Nanobody changes against succinate dehydrogenase assembly factor 2

The target was succinate dehydrogenase assembly factor 2 from Candidatus Legionella polyplacis.

Target sequence: MINSILSKRYRKIKWRCRRGILELDLIFRKFVNNNISLLSNKQLFFFEILINYDDQVLFDWFMGYKFPSDKNIQNIIETININNFIYK

Starting nanobody, numbered sequentially rather than by an antibody scheme: QVQLAESGGGLVQPGGSLRLSCSASGGNLNFYLMGWYRQAPGKQRELVASIGYSGSRYTNYADSVKGRFTISRDNVEKRVYLEMNNLKPEDTAVYYCNARVGLREYWGQGTQVTVSS

Modelled complex:
């Protein structure tokens, strides 16, 4: 079995979704495991941008302590939260 | 930390209308997924409507209420509303406000809506 993962892009994303803050690690792993192949090209592009932010910035955004100003970042965070609550 | 309070429930005749309101304290609602759930006697709690973050176009409705109910939010007053029109006896339930942020979920105490002739 050469590769059960057919996309180098998805493997890179999964690697970058490992976070030093437990809450972020849980949020990203749940989302990626259930949704990565279902994202549109636009959603995937902004998801890749999102995961390049620092842990503290992401933590503040996901926990509702701060609000990102970029609408596309707002949209991908919203998508993550919606899908993580829908898929138990 | 976040506390939710529902209001606007009551007794109404079939075909009538009600507007439920949910106020929140202890958090910044702009970045919360907000929703309304209901639970009738002997039934499981079910989603009625949900609304995305401030400025988002995301809304979701249960099939049974589409076209009759409208969820909205007022980010200045930090409130979420459910406008219920053309009410039917099967809409009788306790209605709960719900807020979700990160890994957390918050519920209000509920408000009774009774639709009876």
């Amino acid at each position: 079995m050469i590769n059960s993962i057919l996309s180098k892009r998805y493997r890179k994303i999964k690697w970058r979704c490992r976070r030093g803050i437990l809450e972020l690690d849980l949020i990203f792993r749940k989302f990626v495991n259930n949704n990565i192949s279902l994202l549109s090209n636009k959603q995937l592009f902004f998801f890749e941008i999102l995961i390049n932010y620092d842990d503290q910035v992401l933590f503040d955004w996901f926990m509702g302590y701060k609000f990102p100003s970029d609408k596309n970042i707002q949209n991908i965070i919203e998508t993550i939260n919606i899908n993580n609550f829908i898929y138990k | 930390q976040v506390q939710l309070a529902e209001s606007g429930g009551g007794l109404v005749q079939p075909g009538g209308s009600l507007r439920l309101s949910c106020s929140a304290s202890g958090g910044n609602l702009n970045f919360y997924l907000m929703g309304w759930y209901r639970q009738a006697p002997g039934k499981q709690r079910e989603l009625v409507a949900s609304i995305g973050y401030s400025g988002s176009r995301y809304t979701n409705y249960a099939d049974s209420v589409k076209g009759r109910f409208t969820i909205s939010r007022d980010n200045v007053e930090k409130r979420v509303y459910l406008e219920m029109n053309n009410l039917k006896p099967e809409d009788t339930a306790v209605y709960y406000c719900n807020a979700r942020v990160g890994l957390r979920e918050y519920w209000g105490q509920g408000t009774q809506v009774t639709v009876s002739s």

Nothing here was measured: the structures and effects on binding came from a structure prediction model and are presumably sensible estimates.

1. The first step, L33->D in the binder's CDR1, sent predicted affinity sharply down. The leucine had rested against target N81 and I82, whereas the aspartate variant could not be placed reliably on the target. Burying a carboxylate beside an isoleucine is costly, which probably explains the loss. The starting design remained the parent sequence.

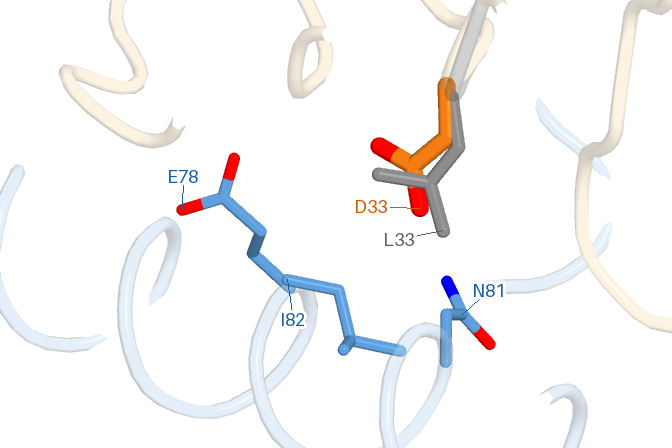
L33->D laid onto the earlier pose, with the old side chain in gray, the new one in orange, and target E78, N81 and I82 in blue. Here and below, any dashes link polar atoms that lie close in one sampled model; a bond that most other predictions lack is treated as absent in the text.

2. With R100->E in CDR3, predicted affinity fell steeply, and the change was dropped. The arginine had lain against target F85, but with glutamate no dependable binding arrangement emerged. Arginine can stack on an aromatic ring, while a negative charge was likely a poor partner for that surface.

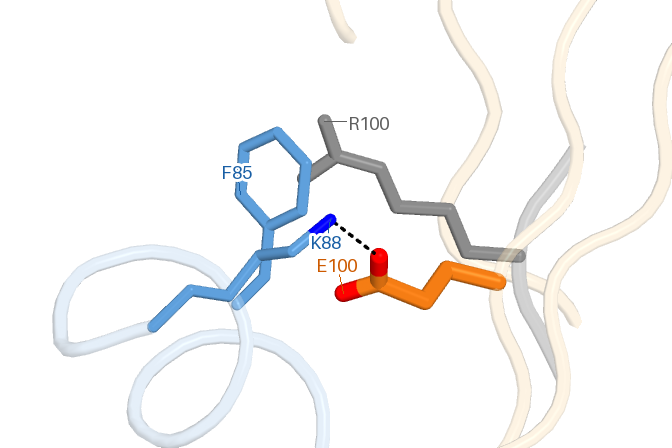
R100->E, shown with target F85 and K88.

3. L103->Q, also in CDR3, caused a large fall in predicted affinity and was discarded. Binder L103 had nestled against E23, L26 and I27 on a target helix, and the variant's position was uncertain. Glutamine has roughly comparable bulk, so its polar amide was the likely problem beside the target's leucine and isoleucine.

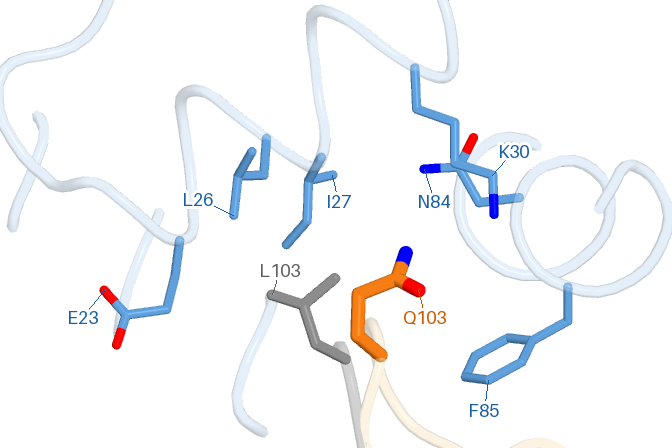
L103->Q laid onto the earlier pose, with target residues including E23, L26, I27 and K30.

4. F31->Y in CDR1 left predicted affinity essentially unchanged, so the parent sequence kept F31. The phenylalanine had touched target F67 and P68. Tyrosine held on to F67 alone, while binder Y53 also reached F67. The site appeared to accept either ring, with no net benefit from the hydroxyl.

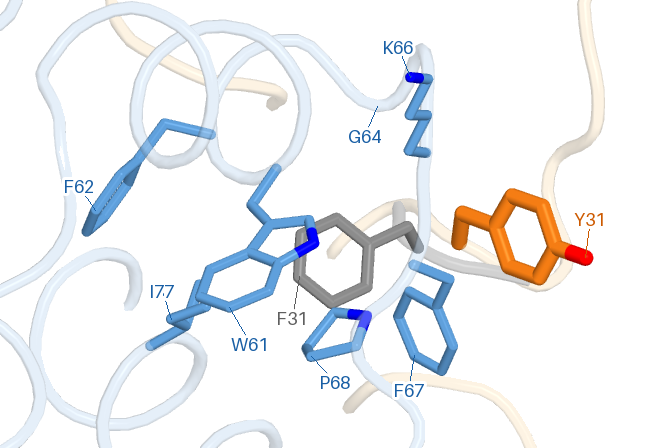
F31->Y among target residues including W61, F62, F67 and P68.

5. At the same position, F31->E lowered predicted affinity greatly and was rejected. The ring's contacts with target F67 and P68 gave way to a complex too uncertain to interpret. Taken with the tyrosine result, this suggested that the nonpolar target loop suited an aromatic neighbor much better than a charged one.

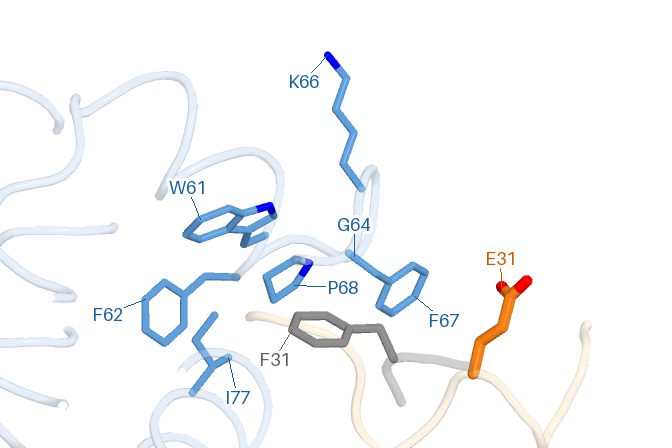
F31->E with target residues including K66, F67, P68 and I77.

6. The next step was L103->N in CDR3, and predicted affinity dropped far below that of the parent sequence. Without the leucine against target E23, L26 and I27, the binder found no convincing placement. A shorter amide had fared as poorly as a longer one, pointing to a need for hydrophobic surface. L103 stayed.

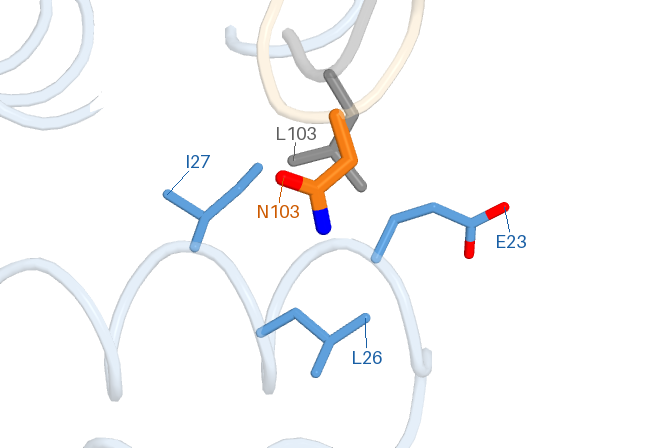
L103->N beside target E23, L26 and I27.

7. Y58->L in CDR2 reduced predicted affinity and was not kept. The tyrosine had leaned on target I82, and the variant gave no trustworthy pose for comparison. Leucine ordinarily pairs well with isoleucine, so hydrophobicity alone seemed insufficient. The ring's reach or flat shape may have mattered.

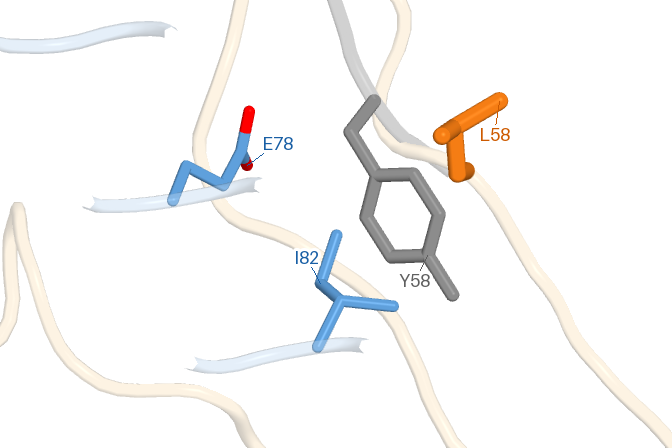
Y58->L beside target E78 and I82.

8. With R100->G in CDR3, predicted affinity rose, and this variant became the parent sequence. Glycine only grazed target F85, where arginine had made real contact. However, binder L33 now reached target F85 and I86, and binder Y53 met target F67. Removing a long charged side chain, rather than reversing its charge, plausibly let the nonpolar surfaces come together.

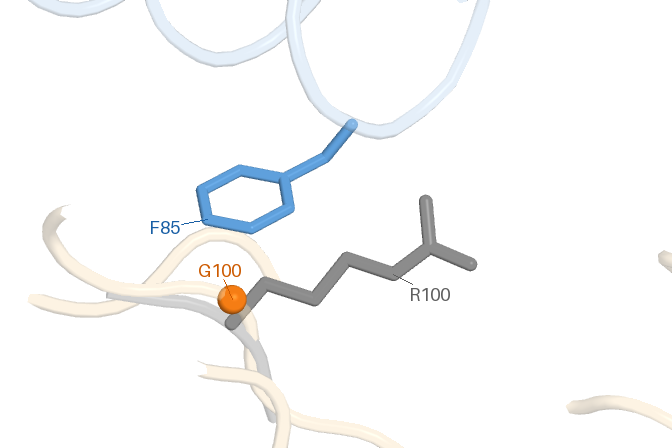
R100->G, shown with target F85.

9. L33->I in CDR1 raised predicted affinity and was carried forward alongside G100. Isoleucine kept the leucine's contacts with target N81, I82 and F85 but gave up I86, while binder F31 picked up target Q74. Branching nearer the backbone may have fitted this helical surface better, although the contacts alone did not explain the gain.

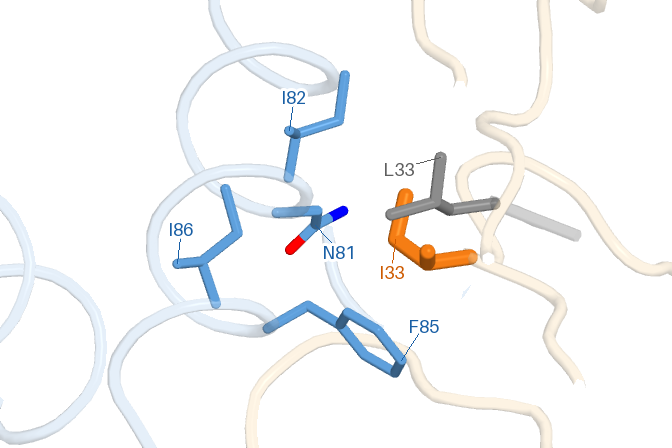
L33->I with target N81, I82, F85 and I86.

10. Changing that residue again, I33->D, brought a steep fall in predicted affinity, so isoleucine was retained. It had covered target N81, I82 and F85, and the aspartate variant again lacked a credible binding mode. Seeing this with either arginine or glycine at binder position 100 strengthened the case that position 33 needed a nonpolar side chain.

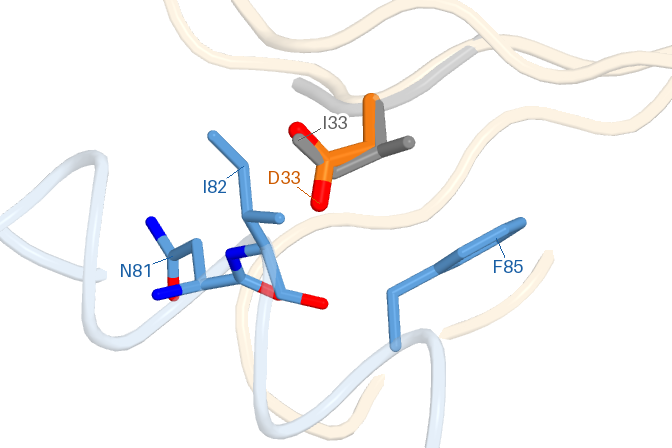
I33->D laid onto the earlier pose, with target N81, I82 and F85.

11. After G102->A in CDR3, predicted affinity went up, and the change joined the parent sequence. The glycine backbone had hydrogen-bonded to target N81. Alanine instead sat against target I27 and M63, and binder R57 gained contact with target E78. The added methyl probably filled a small hydrophobic gap, and it may also have reduced the loop's flexibility.

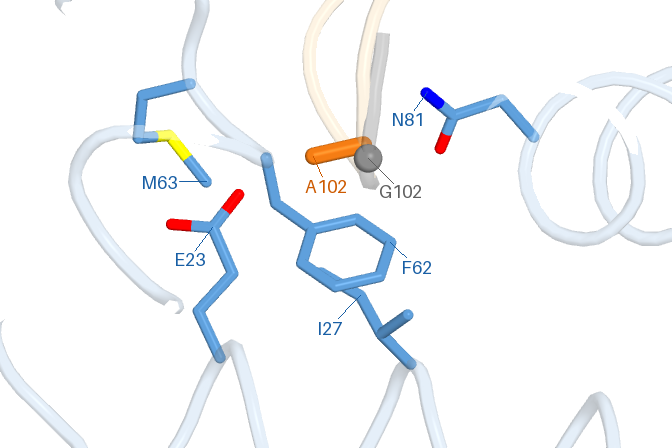
G102->A with target E23, I27, F62, M63 and N81.

12. Y53->R in CDR2 cut predicted affinity severely and was set aside. Tyrosine had pressed against target F67, whereas arginine merely skimmed target W61 through G64, I77, E78 and N81. Binder I33 gained contact with target N81, but binder N30 lost its packing and hydrogen bond with target G64, and binder A102 lost target M63. The charge apparently suited this aromatic neighborhood poorly, and no salt bridge to E78 compensated.

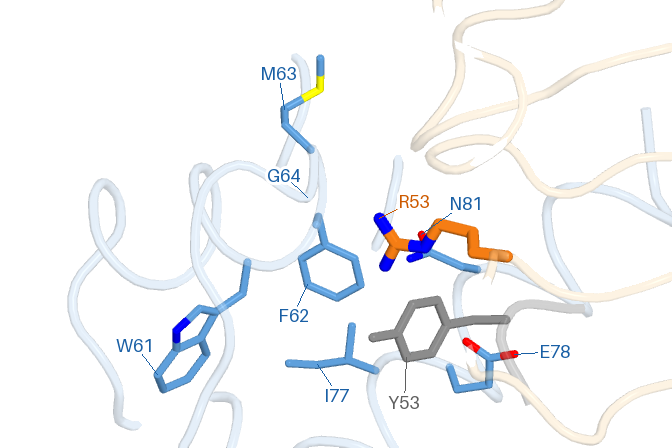
Y53->R among target residues including W61, F62, G64, E78 and N81.

13. Next door in CDR2, S54->K made predicted affinity fall, and the serine stayed. It had formed a backbone hydrogen bond to target E78, while lysine found no lasting partner and the pose shifted. Binder I33 gained target N81 and I86, and binder Y53 gained E78, but binder N30 came away from target G64 and F67. A small residue seemed to fit beside this glutamate better than a long one of opposite charge.

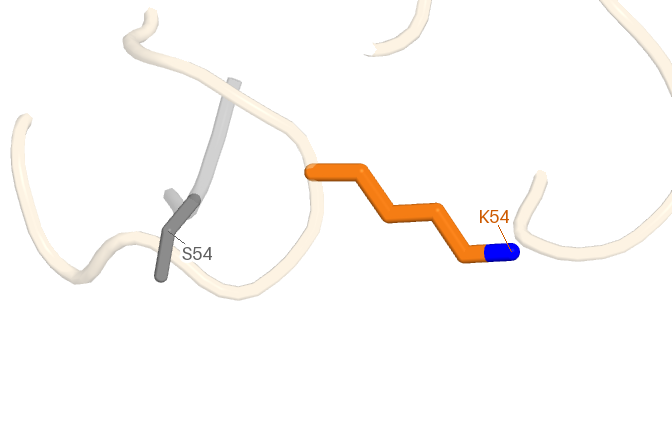
S54->K with the old binder laid onto the new pose and no target residue near enough to draw.

14. Y58->M in CDR2 produced a large drop in predicted affinity and was abandoned. In this parent sequence, tyrosine touched target I82 and I86, while methionine touched E78 and I82. Binder R57 also lost target N75 and E78, and binder A102 lost target M63. A flexible chain in place of a rigid ring may have loosened the interface well beyond its own position.

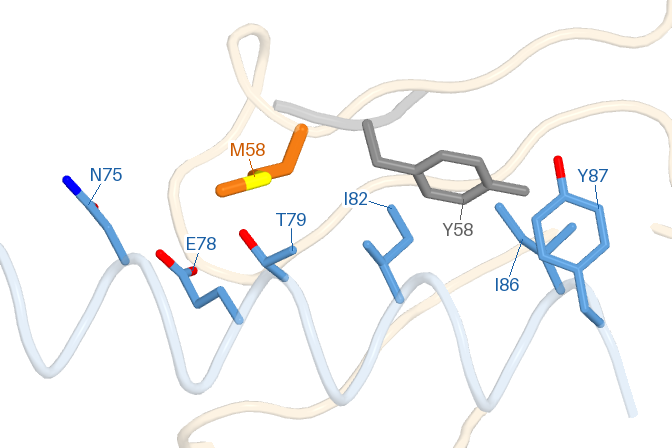
Y58->M with target residues including N75, E78, I82 and I86.

15. With V101->L in CDR3, predicted affinity held about level, and valine was retained. Leucine made fuller contact with target F62, M63 and N81, which valine had only brushed, and binder R104 gained a hydrogen bond to target Y65. Meanwhile, binder L103 lost target L26 and I27. The gains in one part of the loop seemed to be paid for in another.

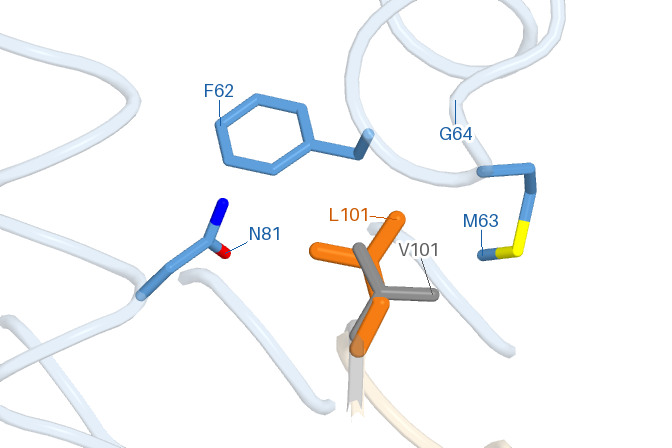
V101->L with target F62, M63, G64 and N81.

16. L29->P in CDR1 lifted predicted affinity and entered the parent sequence. Leucine had had no consistent partner, but proline lay against target Y65 in a shifted pose. Binder N30 gained a backbone-to-backbone hydrogen bond with target G64, and binder Y32 hydrogen-bonded to the backbone of target W61 and contacted F62. Binder F31 gave up target W61, F67 and P68. The benefit probably came from this rearrangement, with Y32 replacing F31 as the loop's aromatic anchor.

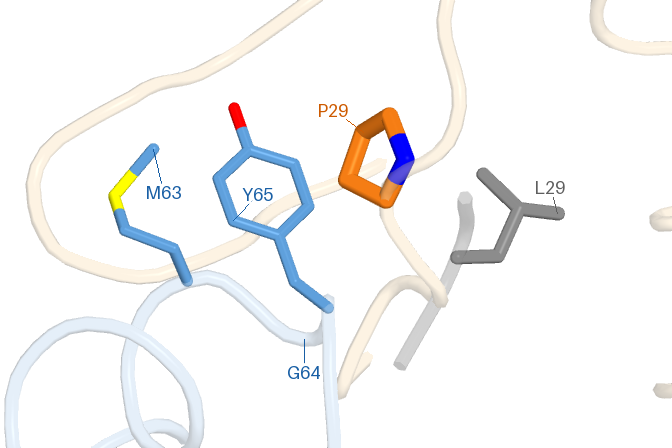
L29->P with the old binder laid onto the new pose, beside target M63, G64 and Y65.

17. R57->K in CDR2 made no appreciable difference to predicted affinity and was not adopted. Arginine had rested on target N75, which lysine scarcely reached. That contact apparently contributed little. Since both residues are positive, this step did not test whether the charge mattered.

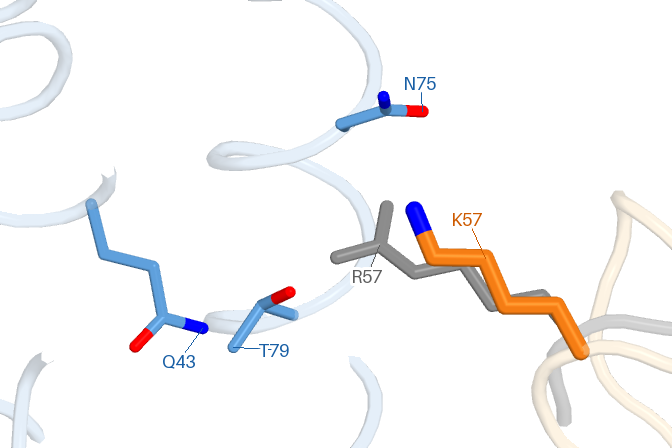
R57->K with target Q43, N75 and T79.

18. Following Y58->S in CDR2, predicted affinity declined, and the parent sequence kept tyrosine. The ring had lain across target E78 and I82, with a hydrogen bond to T79, whereas serine made only glancing contact with E78. It was presumably too short to do either job. The contacts did not settle why methionine had been more damaging in an earlier parent sequence.

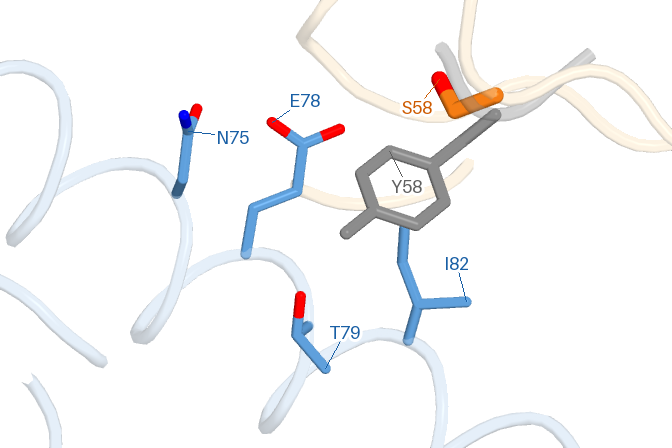
Y58->S with target N75, E78, T79 and I82.

19. P29->A in CDR1 left predicted affinity about where it was, and proline stayed. Alanine contacted target Y65 just as proline had. The earlier gain therefore seemed not to require proline's ring, and may have come from replacing leucine with something more compact.

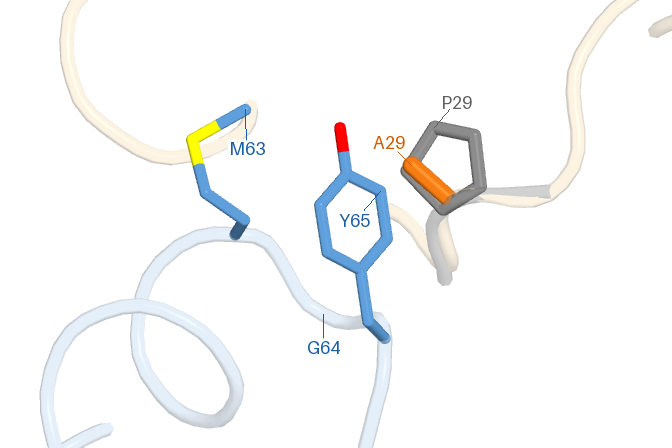
P29->A with target M63, G64 and Y65.

The best design overall carried L29->P/L33->I/R100->G/G102->A. Its predicted affinity was far above that of the starting nanobody, and its interface was modelled with confidence.

Final sequence: QVQLAESGGGLVQPGGSLRLSCSASGGNPNFYIMGWYRQAPGKQRELVASIGYSGSRYTNYADSVKGRFTISRDNVEKRVYLEMNNLKPEDTAVYYCNAGVALREYWGQGTQVTVSS

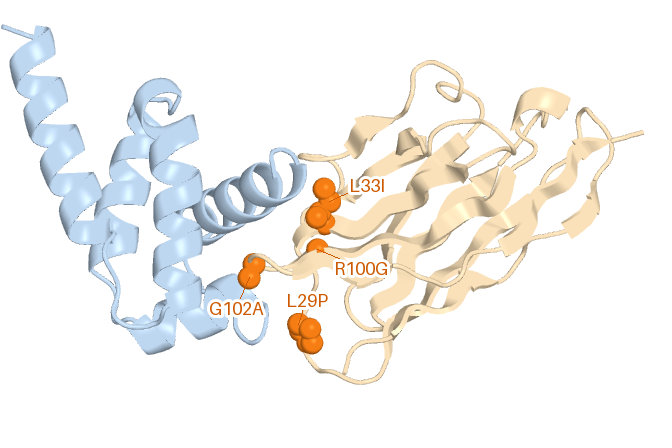
The whole final complex, with the target in pale blue, the binder in pale orange, and side chains that differ from the start as orange spheres.

Against this target, the predictions favored hydrophobic side chains on the helical patches. Binder I33 covered target I82 and F85, while binder L103 lay against target E23, L26 and I27. Tyrosine was preferred at binder position 58, where it combined packing on target E78 and I82 with a hydrogen bond to T79. Around target F62 and F67, the favored partners were aromatic: binder Y53 and, in the final pose, Y32, although Y32 itself was never varied.

Between those anchors, the predictions favored small binder residues: glycine at 100, alanine at 102, serine at 54, and proline or alanine at 29. In the final model, hydrogen bonds joined binder N30 to target G64, binder S54 to target E78, and the backbone of binder A102 to target N81. Binder R104 and E105 formed salt bridges with target E23 and K88, respectively, though no step tested their value.

The predictions argued against acidic residues at binder positions 31, 33 and 100, amides at 103, arginine at 53, lysine at 54, and leucine, methionine or serine in place of Y58. Added bulk at 101 brought no net gain. Overall, they favored keeping the nonpolar anchors and surrounding them with compact residues.